# Side-chain changes in a nanobody against FdhD

The target was the sulfur carrier protein FdhD: MSTRDYQGQKYQKNQRALVRDVLTVEEALQITINNFPFTVTMRTPGNDRALIRGLLFSEDVYRGDNAALSLAYRQKNAITRIANVTLDKSLLGAGIKSTRSLLSVSSCGICGRQELDDASTFKDCLTKKTTISVGKMAASFDRMRTQQDDFLRSGGSHAAAAFSETGDLLSLMEDIGRHNAVDKVIGDLLWKDQLEQASYLLVSGRISYEIVSKAYIAQIPILAAVSAPSSLAVEYSKQFGLTLLGFCRGERATCYANDWRLTL

The starting nanobody, numbered sequentially along its chain, was: EVQLVESGGGVVQPGRSLRLSCAASGFTLRIHTMHWVRQAPGKGLEWIGNIGDDGDADYNPSLKSLVTISRDDSTNTLYLQMNSLRAEDTAIYYCARSSPGRSAMAYWGKGTLVTVSS

Computed backbone of the complex, before any changes:
């Protein structure tokens, strides 16, 4: 369940009315790996399988085949869910050491040295030859907008959507956190063995550096948003070889990086 | 060495405001999305919000009118402003760093206790 009904009072021109507003839900998901604490994420419920897979991938905890993963869930209390990932310990990536986090509760808050890996991890520029027209991009944004269930109901969630080179919608996900929406899309694509088909990723919110990093790690060459990207998002998109578009509305877009993937 | 140290907690009367700080060392905030999370006694974790490198914040809708997250990259410090505090806001408040997609880790502080009581 990605939304819940709430009652509120609407105030308008010396008038009060009881209204029913739908608000996007945010609840804790505690993730364990082989029953040991791993991390906590605060997300909109309903797509935890996708979110977990995307998180493991983005954070270099596991980037292998689906068959090695097993997920089991339990409810800890009314607002906290626990998900256990079962995975052969030998398959865990370097990210496992670095996410010794809230659940393991370090009294000093010190977990590692990760900062850190930024330069060496991002040496290779994306070279995929995928192209897209501005018109196809516009049509894809219209499709994402009309199919957002939680955003249409609550007005407070973010959406992310991945499309194939031919414009087919591969995955659409929503979350109160813009970064979680992207992880859900990536995880959904991974579970469906469709990540390599993803040619462009659309987001409804602003593009932070973190969103650029997620797109790069997932090898999705084109990233576009309705709003402006941050200056860091632009700088790193250039370095990563990502095509970065902002202010996408109608058949208009501003390209901030790697425009060679755009056609007229 | 990555460290996050929360401060500014303590006992505060209902209806008052309180500003929490989170001092970061061993890294610069510059590229990182930073989070505030709280845990009331005997309860699960409750996300308060985050703030990206662009200075834009996302908030838990139930808290949006009561809190403001800000960051000062020049002092490497994250802030949480809380207004109109209630007894139910009594919790341990944590700051955390997330930079998913770069093999990033969630680094958490040890928290600062806020007690709202008359």
């Amino acid at each position: 369940m990605s939304t819940r009904d709430y009652q509120g009072q609407k105030y308008q021109k010396n008038q009060r009315a009881l209204v029913r507003d739908v608000l996007t839900v945010e609840e804790a998901l505690q993730i364990t790996i082989n029953n040991f604490p791993f991390t906590v994420t605060m997300r909109t419920p309903g797509n935890d399988r996708a979110l977990i897979r995307g998180l493991l991938f983005s954070e270099d905890v596991y980037r292998g085949d689906n068959a090695a993963l097993s997920l089991a869930y339990r409810q800890k209390n009314a607002i906290t869910r626990i998900a256990n990932v079962t995975l052969d310990k030998s398959l865990l990536g370097a990210g496992i050491k670095s996410t010794r986090s809230l659940l393991s509760v370090s009294s000093c808050g010190i977990c590692g040295r990760q900062e850190l890996d930024d330069a060496s991890t991002f040496k290779d520029c994306l070279t995929k030859k995928t192209t897209i027209s501005v018109g196809k991009m516009a049509a894809s944004f219209d499709r994402m907008r009309t199919q957002q269930d939680d955003f249409l109901r609550s007005g407070g969630s973010h959406a992310a959507a991945a499309f194939s080179e031919t414009g087919d919608l591969l995955s659409l996900m929503e979350d109160i956190g813009r970064h979680n929406a992207v992880d859900k899309v990536i995880g959904d694509l991974l579970w469906k063995d469709q990540l390599e088909q993803a040619s462009y990723l659309l987001v409804s919110g602003r593009i932070s550096y973190e969103i650029v990093s997620k797109a790069y790690i997932a090898q999705i060459p084109i990233l576009a948003a309705v709003s402006a990207p941050s200056s860091l998002a632009v700088e790193y998109s250039k370095q990563f070889g990502l095509t970065l578009l902002g202010f996408c509305r109608g058949e208009r877009a501003t390209c901030y990086a790697n425009d060679w993937r755009l056609t007229l | 060495e990555v460290q996050l140290v929360e401060s500014g907690g303590g006992v505060v009367q209902p209806g008052r405001s309180l500003r929490l700080s989170c001092a970061a060392s061993g890294f610069t905030l510059r590229i990182h999305t930073m989070h505030w999370v709280r845990q009331a006694p005997g309860k699960g974790l409750e996300w308060i919000g985050n703030i990206g490198d662009d200075g834009d914040a996302d908030y838990n809708p139930s808290l949006k009118s009561l809190v403001t997250i800000s960051r000062d990259d020049s002092t490497n410090t994250l802030y949480l402003q809380m207004n109109s505090l209630r007894a139910e806001d009594t919790a341990i408040y944590y700051c955390a760093r997330s930079s998913p997609g770069r093999s990033a880790m969630a680094y958490w502080g040890k928290g600062t206790l806020v007690t709202v009581s008359s």

All structures and outcomes here are computed predictions, and real binding may differ.

## CDR2 and the approach to CDR3

The first variant, G52W, replaced a CDR2 glycine that only grazed target Arg178. The modelled interaction got weaker, so the starting design remained the running best. The variant could not be placed reliably on the target, perhaps because an indole needed more room than this position offered.

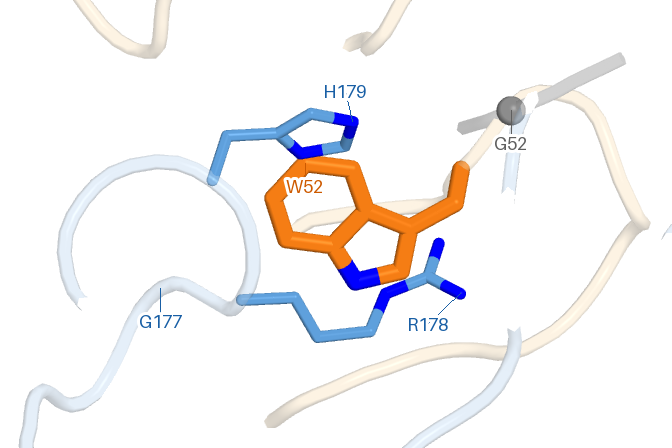
G52W beside target Gly177, Arg178 and His179, with the old side chain in gray, the new one in orange and target residues in blue. Only one of the repeated predictions is pictured each time, with dashes for its possible hydrogen bonds; the description keeps to bonds found in a majority of the models.

Next came F27S+G101L. Phe27 in CDR1 had brushed target Glu115, while Gly101 in CDR3 lay loosely against target Ser58, Glu59, Ser213 and Lys214. The pair was expected to enhance affinity greatly and was carried forward. In a shifted pose, Leu101 nestled against those helical residues and target Glu210, with its backbone hydrogen-bonded to Glu59 and Lys214. Ser27 only skimmed target Asp117. Leucine filling a gap seemed the likelier explanation, but neither change was tested alone.

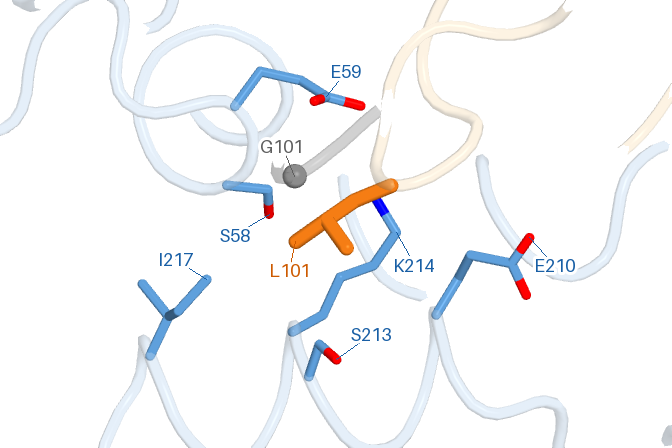
G101L among target Ser58, Glu59, Ser213 and Lys214, with the old binder laid onto the new pose.

S99T altered a CDR3 serine that hydrogen-bonded to target Glu59 and rested against target Thr99. The modelled interaction got stronger, making this the running best. The binder's new threonine kept the Glu59 bond. As the pose moved, binder Leu45 met target Met42, and the backbones of binder Trp47 and Ala57 bonded to target Glu26 and Arg206, respectively. The branched side chain may have steadied the loop while preserving its hydroxyl.

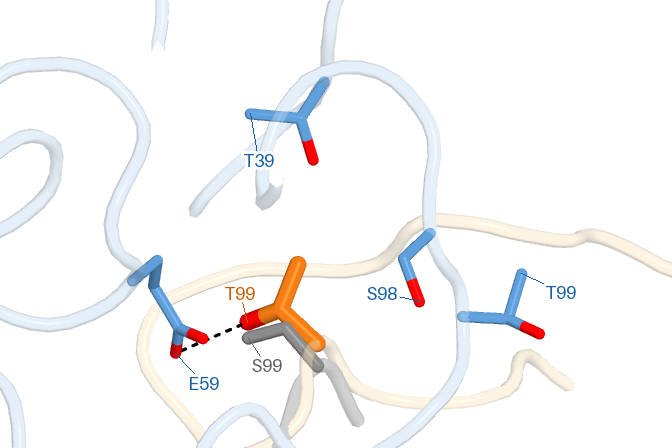
S99T near target Thr39, Glu59, Ser98 and Thr99.

## The CDR3 tip

S103W replaced a well-connected serine. Its side chain hydrogen-bonded to target Glu59, Asp183 and Lys214, its backbone bonded to target Thr41 and Glu59, and it sat against target Leu55. The change was expected to reduce affinity sharply and was dropped. No dependable pose emerged, plausibly because tryptophan removed the hydroxyl and crowded a polar site.

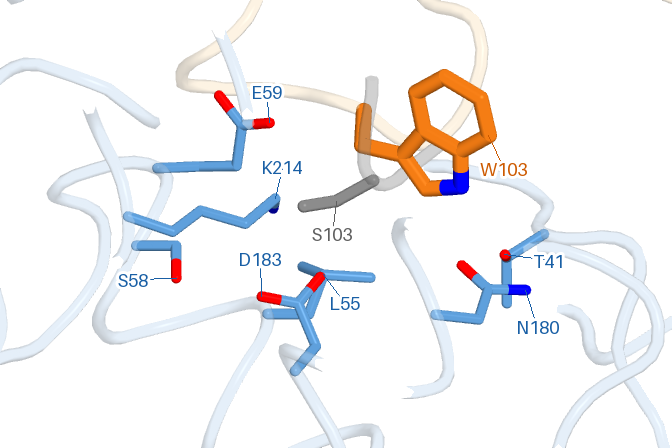
S103W laid onto the earlier design's pose, among target Thr41, Leu55, Glu59, Asp183 and Lys214.

R102H changed the neighbouring arginine, which formed a salt bridge with target Glu210 and leaned on target His179, but also lay near the positive charge of target Arg178. This weakened the modelled interaction, and arginine stayed. His102 kept a backbone bond to target Glu59 and hydrogen-bonded to His179, while CDR2 contacts rearranged. Histidine may have given up the salt bridge while still taking up considerable space.

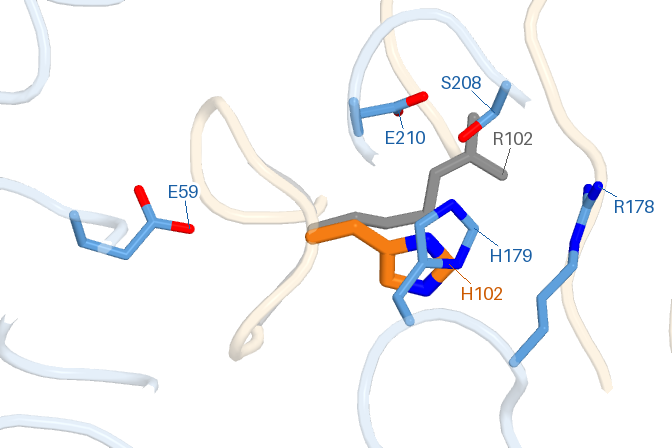
R102H beside target Glu59, Arg178, His179 and Glu210.

With S103H, an imidazole replaced the hydroxyl that linked target Glu59, Asp183 and Lys214. The modelled interaction became much weaker than that of the running best. The binding geometry was uncertain, suggesting that hydrogen-bonding ability could not make up for a ring's bulk here.

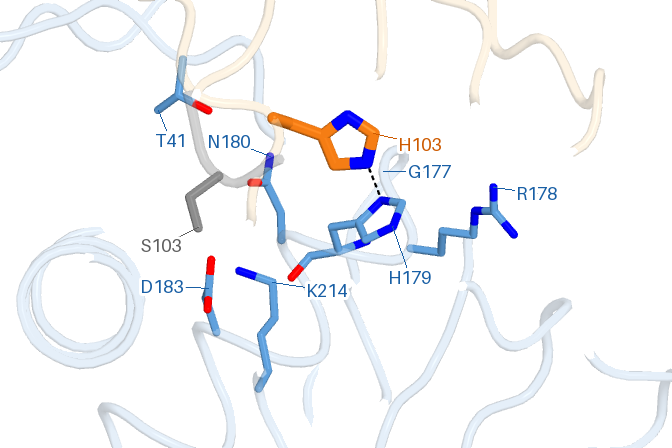
S103H near target Thr41, His179, Asn180, Asp183 and Lys214.

## The acidic side of CDR2

D58Y removed a binder aspartate that formed salt bridges with target Arg178 and Arg206. A large reduction in affinity was expected, so Asp58 was retained. There was no trustworthy pose to inspect, but losing a negative charge beside these arginines was a likely cause.

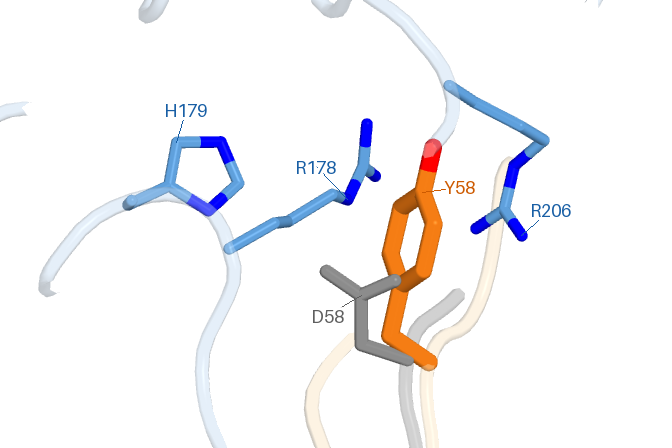
D58Y laid onto the earlier design's pose, beside target Arg178, His179 and Arg206.

D54S+Y107H combined changes in CDR2 and CDR3. Asp54 had only light contact with target Ser230 and Leu232, and Tyr107 had no consistent partner in the running best. Together they made the modelled interaction far weaker, and neither was kept. Ser54 found no lasting contact, His107 just reached target Ser98, and binder Asp53 came away from target Tyr209. The loss could not be assigned to either change.

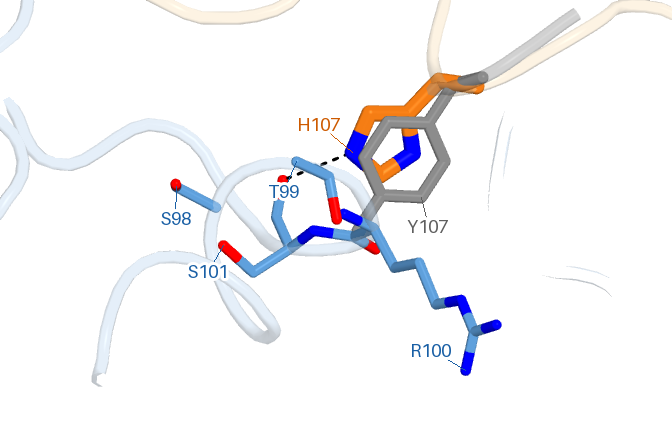
Y107H near target Ser98, Thr99, Arg100 and Ser101.

D54H changed only that aspartate at the edge of target Ser230 and Leu232. It was expected to reduce affinity substantially and was discarded. His54 had no stable partner, and the shifted binder lost contacts from its Thr33, Trp47 and Asp53 to target Glu210, Glu26 and Tyr209, respectively. The aspartate's own sparse contacts did not explain so large an effect.

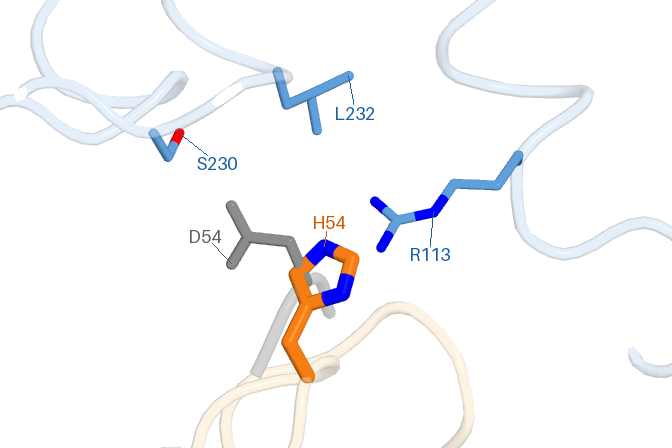
D54H with target Arg113, Ser230 and Leu232.

## CDR3 between the target's strand and helices

A104Y enlarged a CDR3 alanine that lay against the target strand at Thr39 and Thr41. The modelled interaction got much weaker, leaving alanine in place. Tyr104 touched target Phe38, Thr39, Leu55 and Glu59 and hydrogen-bonded to target Thr99, but binder Ala57 and Asp58 lost their links to target Arg206. Accommodating the ring apparently displaced CDR2, a cost that extra local contacts did not repay.

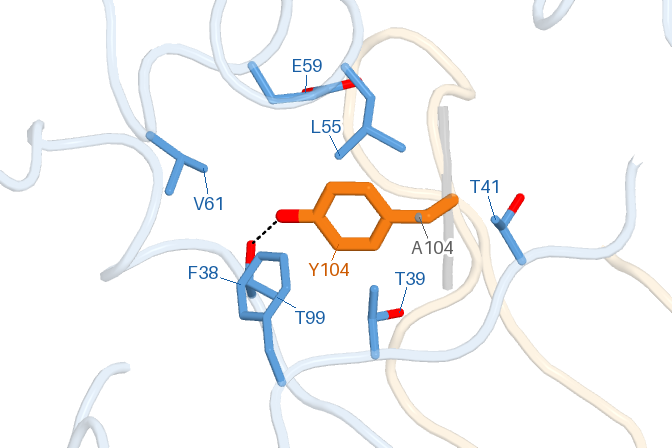
A104Y among target Phe38, Thr39, Thr41, Leu55, Glu59 and Thr99.

S103E put a carboxylate where the binder's serine had bonded to target Glu59, Asp183 and Lys214. Expected affinity fell steeply, and the running best stood. The variant had no reliable placement. Although glutamate could in principle pair with the lysine, it probably brought too much length and negative charge next to the target's acids.

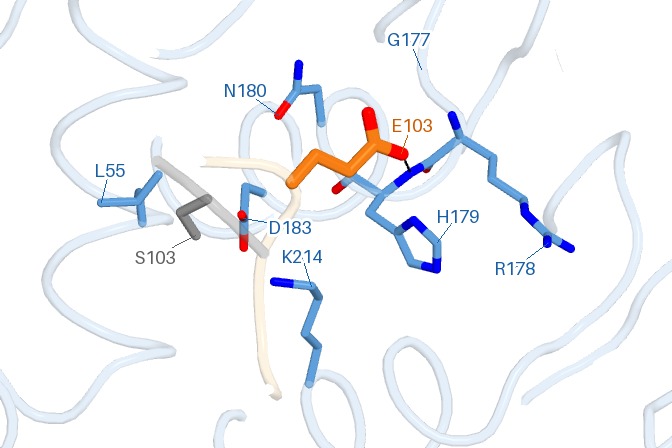
S103E near target Leu55, His179, Asn180, Asp183 and Lys214.

L101H exchanged the leucine lodged against target Ser58, Glu59, Glu210, Ser213 and Lys214. The modelled interaction weakened, so leucine was kept. His101 preserved the backbone bonds, hydrogen-bonded to Ser213 and reached target Ile217, but framework contacts with target Met42 and Glu26 were lost. An aliphatic side chain may have fitted the carbon-rich portions of this site better than a flat, polar ring.

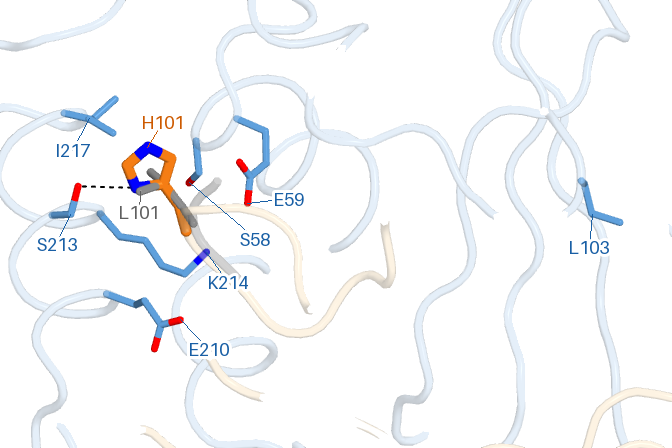
L101H among target Ser58, Glu59, Ser213, Lys214 and Ile217.

R102G removed the binder side chain that paired with target Glu210, touched target His179 and approached target Arg178. This change was expected to enhance affinity and joined the running best. Gly102 retained only the backbone bond to target Glu59. Binder Ile31 gained a backbone bond to target Tyr209, and binder Asp54 and Asp56 settled against target Ser230 and Arg206, although other CDR2 contacts were lost. Relief of charge repulsion was unlikely to be the whole reason, since histidine should also have offered it. Glycine's small size or backbone freedom may have made the difference.

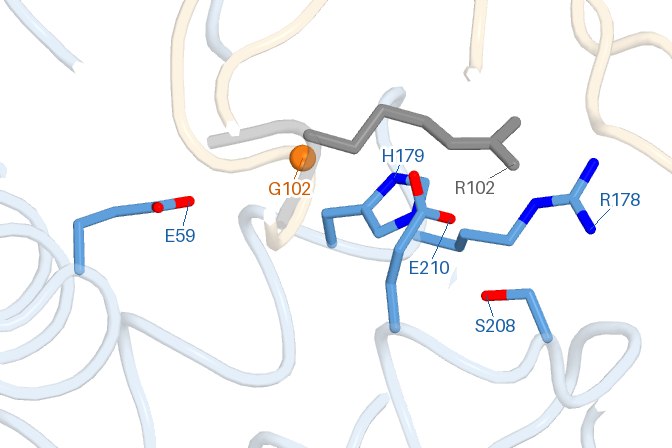
R102G beside target Glu59, Arg178, His179 and Glu210.

## CDR2 beside target Arg206

D54Y was made on this new background, where binder Asp54 formed a salt bridge with target Arg206 and touched target Ser230. Expected affinity was essentially unchanged, and aspartate stayed. Tyr54 lay against target Arg178, Arg206 and Ser208, with a backbone bond to Arg206, while binder Asp56 lost its salt bridge to Arg178. New packing may have offset the lost charge pairs. An acid thus seemed dispensable here, though the different background limited comparison with serine and histidine.

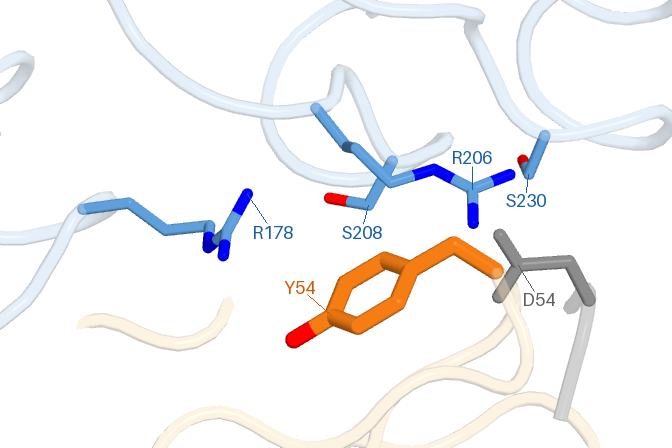
D54Y among target Arg178, Arg206, Ser208 and Ser230.

## CDR3 from tip to base

S103V placed a compact hydrophobic group at the serine that bonded to target Glu59, Asp183 and Lys214. The modelled interaction got far weaker, and serine was retained. No convincing pose was found. Even this modest enlargement was not tolerated, suggesting a need for serine's hydroxyl, its small size, or both.

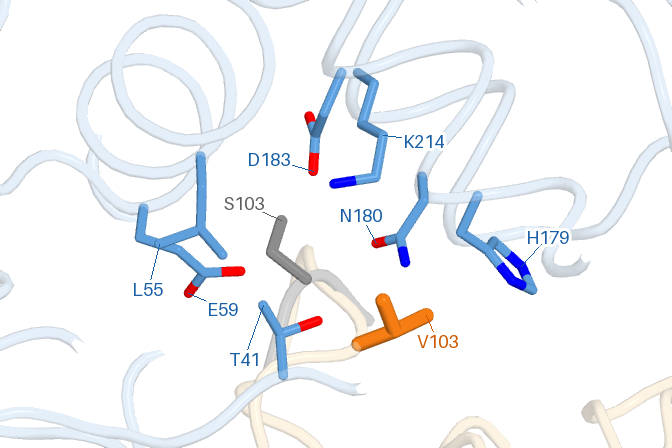
S103V near target Thr41, Leu55, Glu59, Asp183 and Lys214.

Y107F took the hydroxyl off a binder tyrosine with no persistent target contact. The modelled interaction stayed about the same, and the change was not adopted. Phe107 also lacked a steady partner, so the hydroxyl probably contributed little.

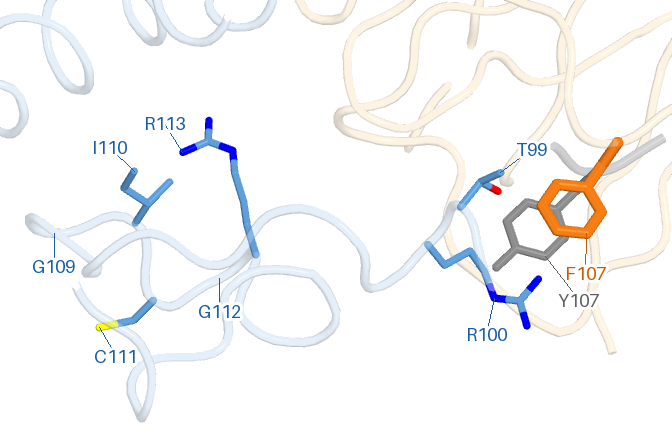
Y107F with target Thr99, Arg100, Ile110, Cys111 and Arg113.

## The interface as a whole

The best design carried F27S+S99T+G101L+R102G, with a confidently predicted interface and a much stronger modelled interaction than the start.

Its sequence was: EVQLVESGGGVVQPGRSLRLSCAASGSTLRIHTMHWVRQAPGKGLEWIGNIGDDGDADYNPSLKSLVTISRDDSTNTLYLQMNSLRAEDTAIYYCARSTPLGSAMAYWGKGTLVTVSS

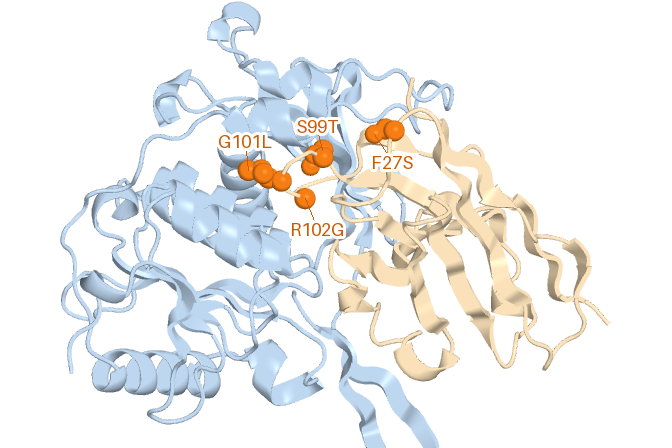
The whole final complex, with the target in pale blue, the binder in pale orange and side chains that differ from the start as orange spheres.

The predictions favored a CDR3 fitted closely around target Glu59. That meant threonine at binder position 99, leucine at 101 against the helices, glycine at 102 and a small alanine at 104. The clearest preference was for Ser103, whose hydroxyl linked target Glu59, Asp183 and Lys214.

Around that loop, they favored an acidic CDR2 facing target Arg178 and Arg206, particularly binder Asp58, while position 54 also accepted tyrosine alongside Gly102. Binder Leu45, Trp47 and Met105 supplied hydrophobic contact with target Met42, although they were never varied.

The predictions disfavored every replacement tried for binder Ser103, large aromatics at 52, 58 and 104, and histidine at 54, 101 and 102. Extra contacts at one residue were a poor guide when they came at the expense of the rest of the interface.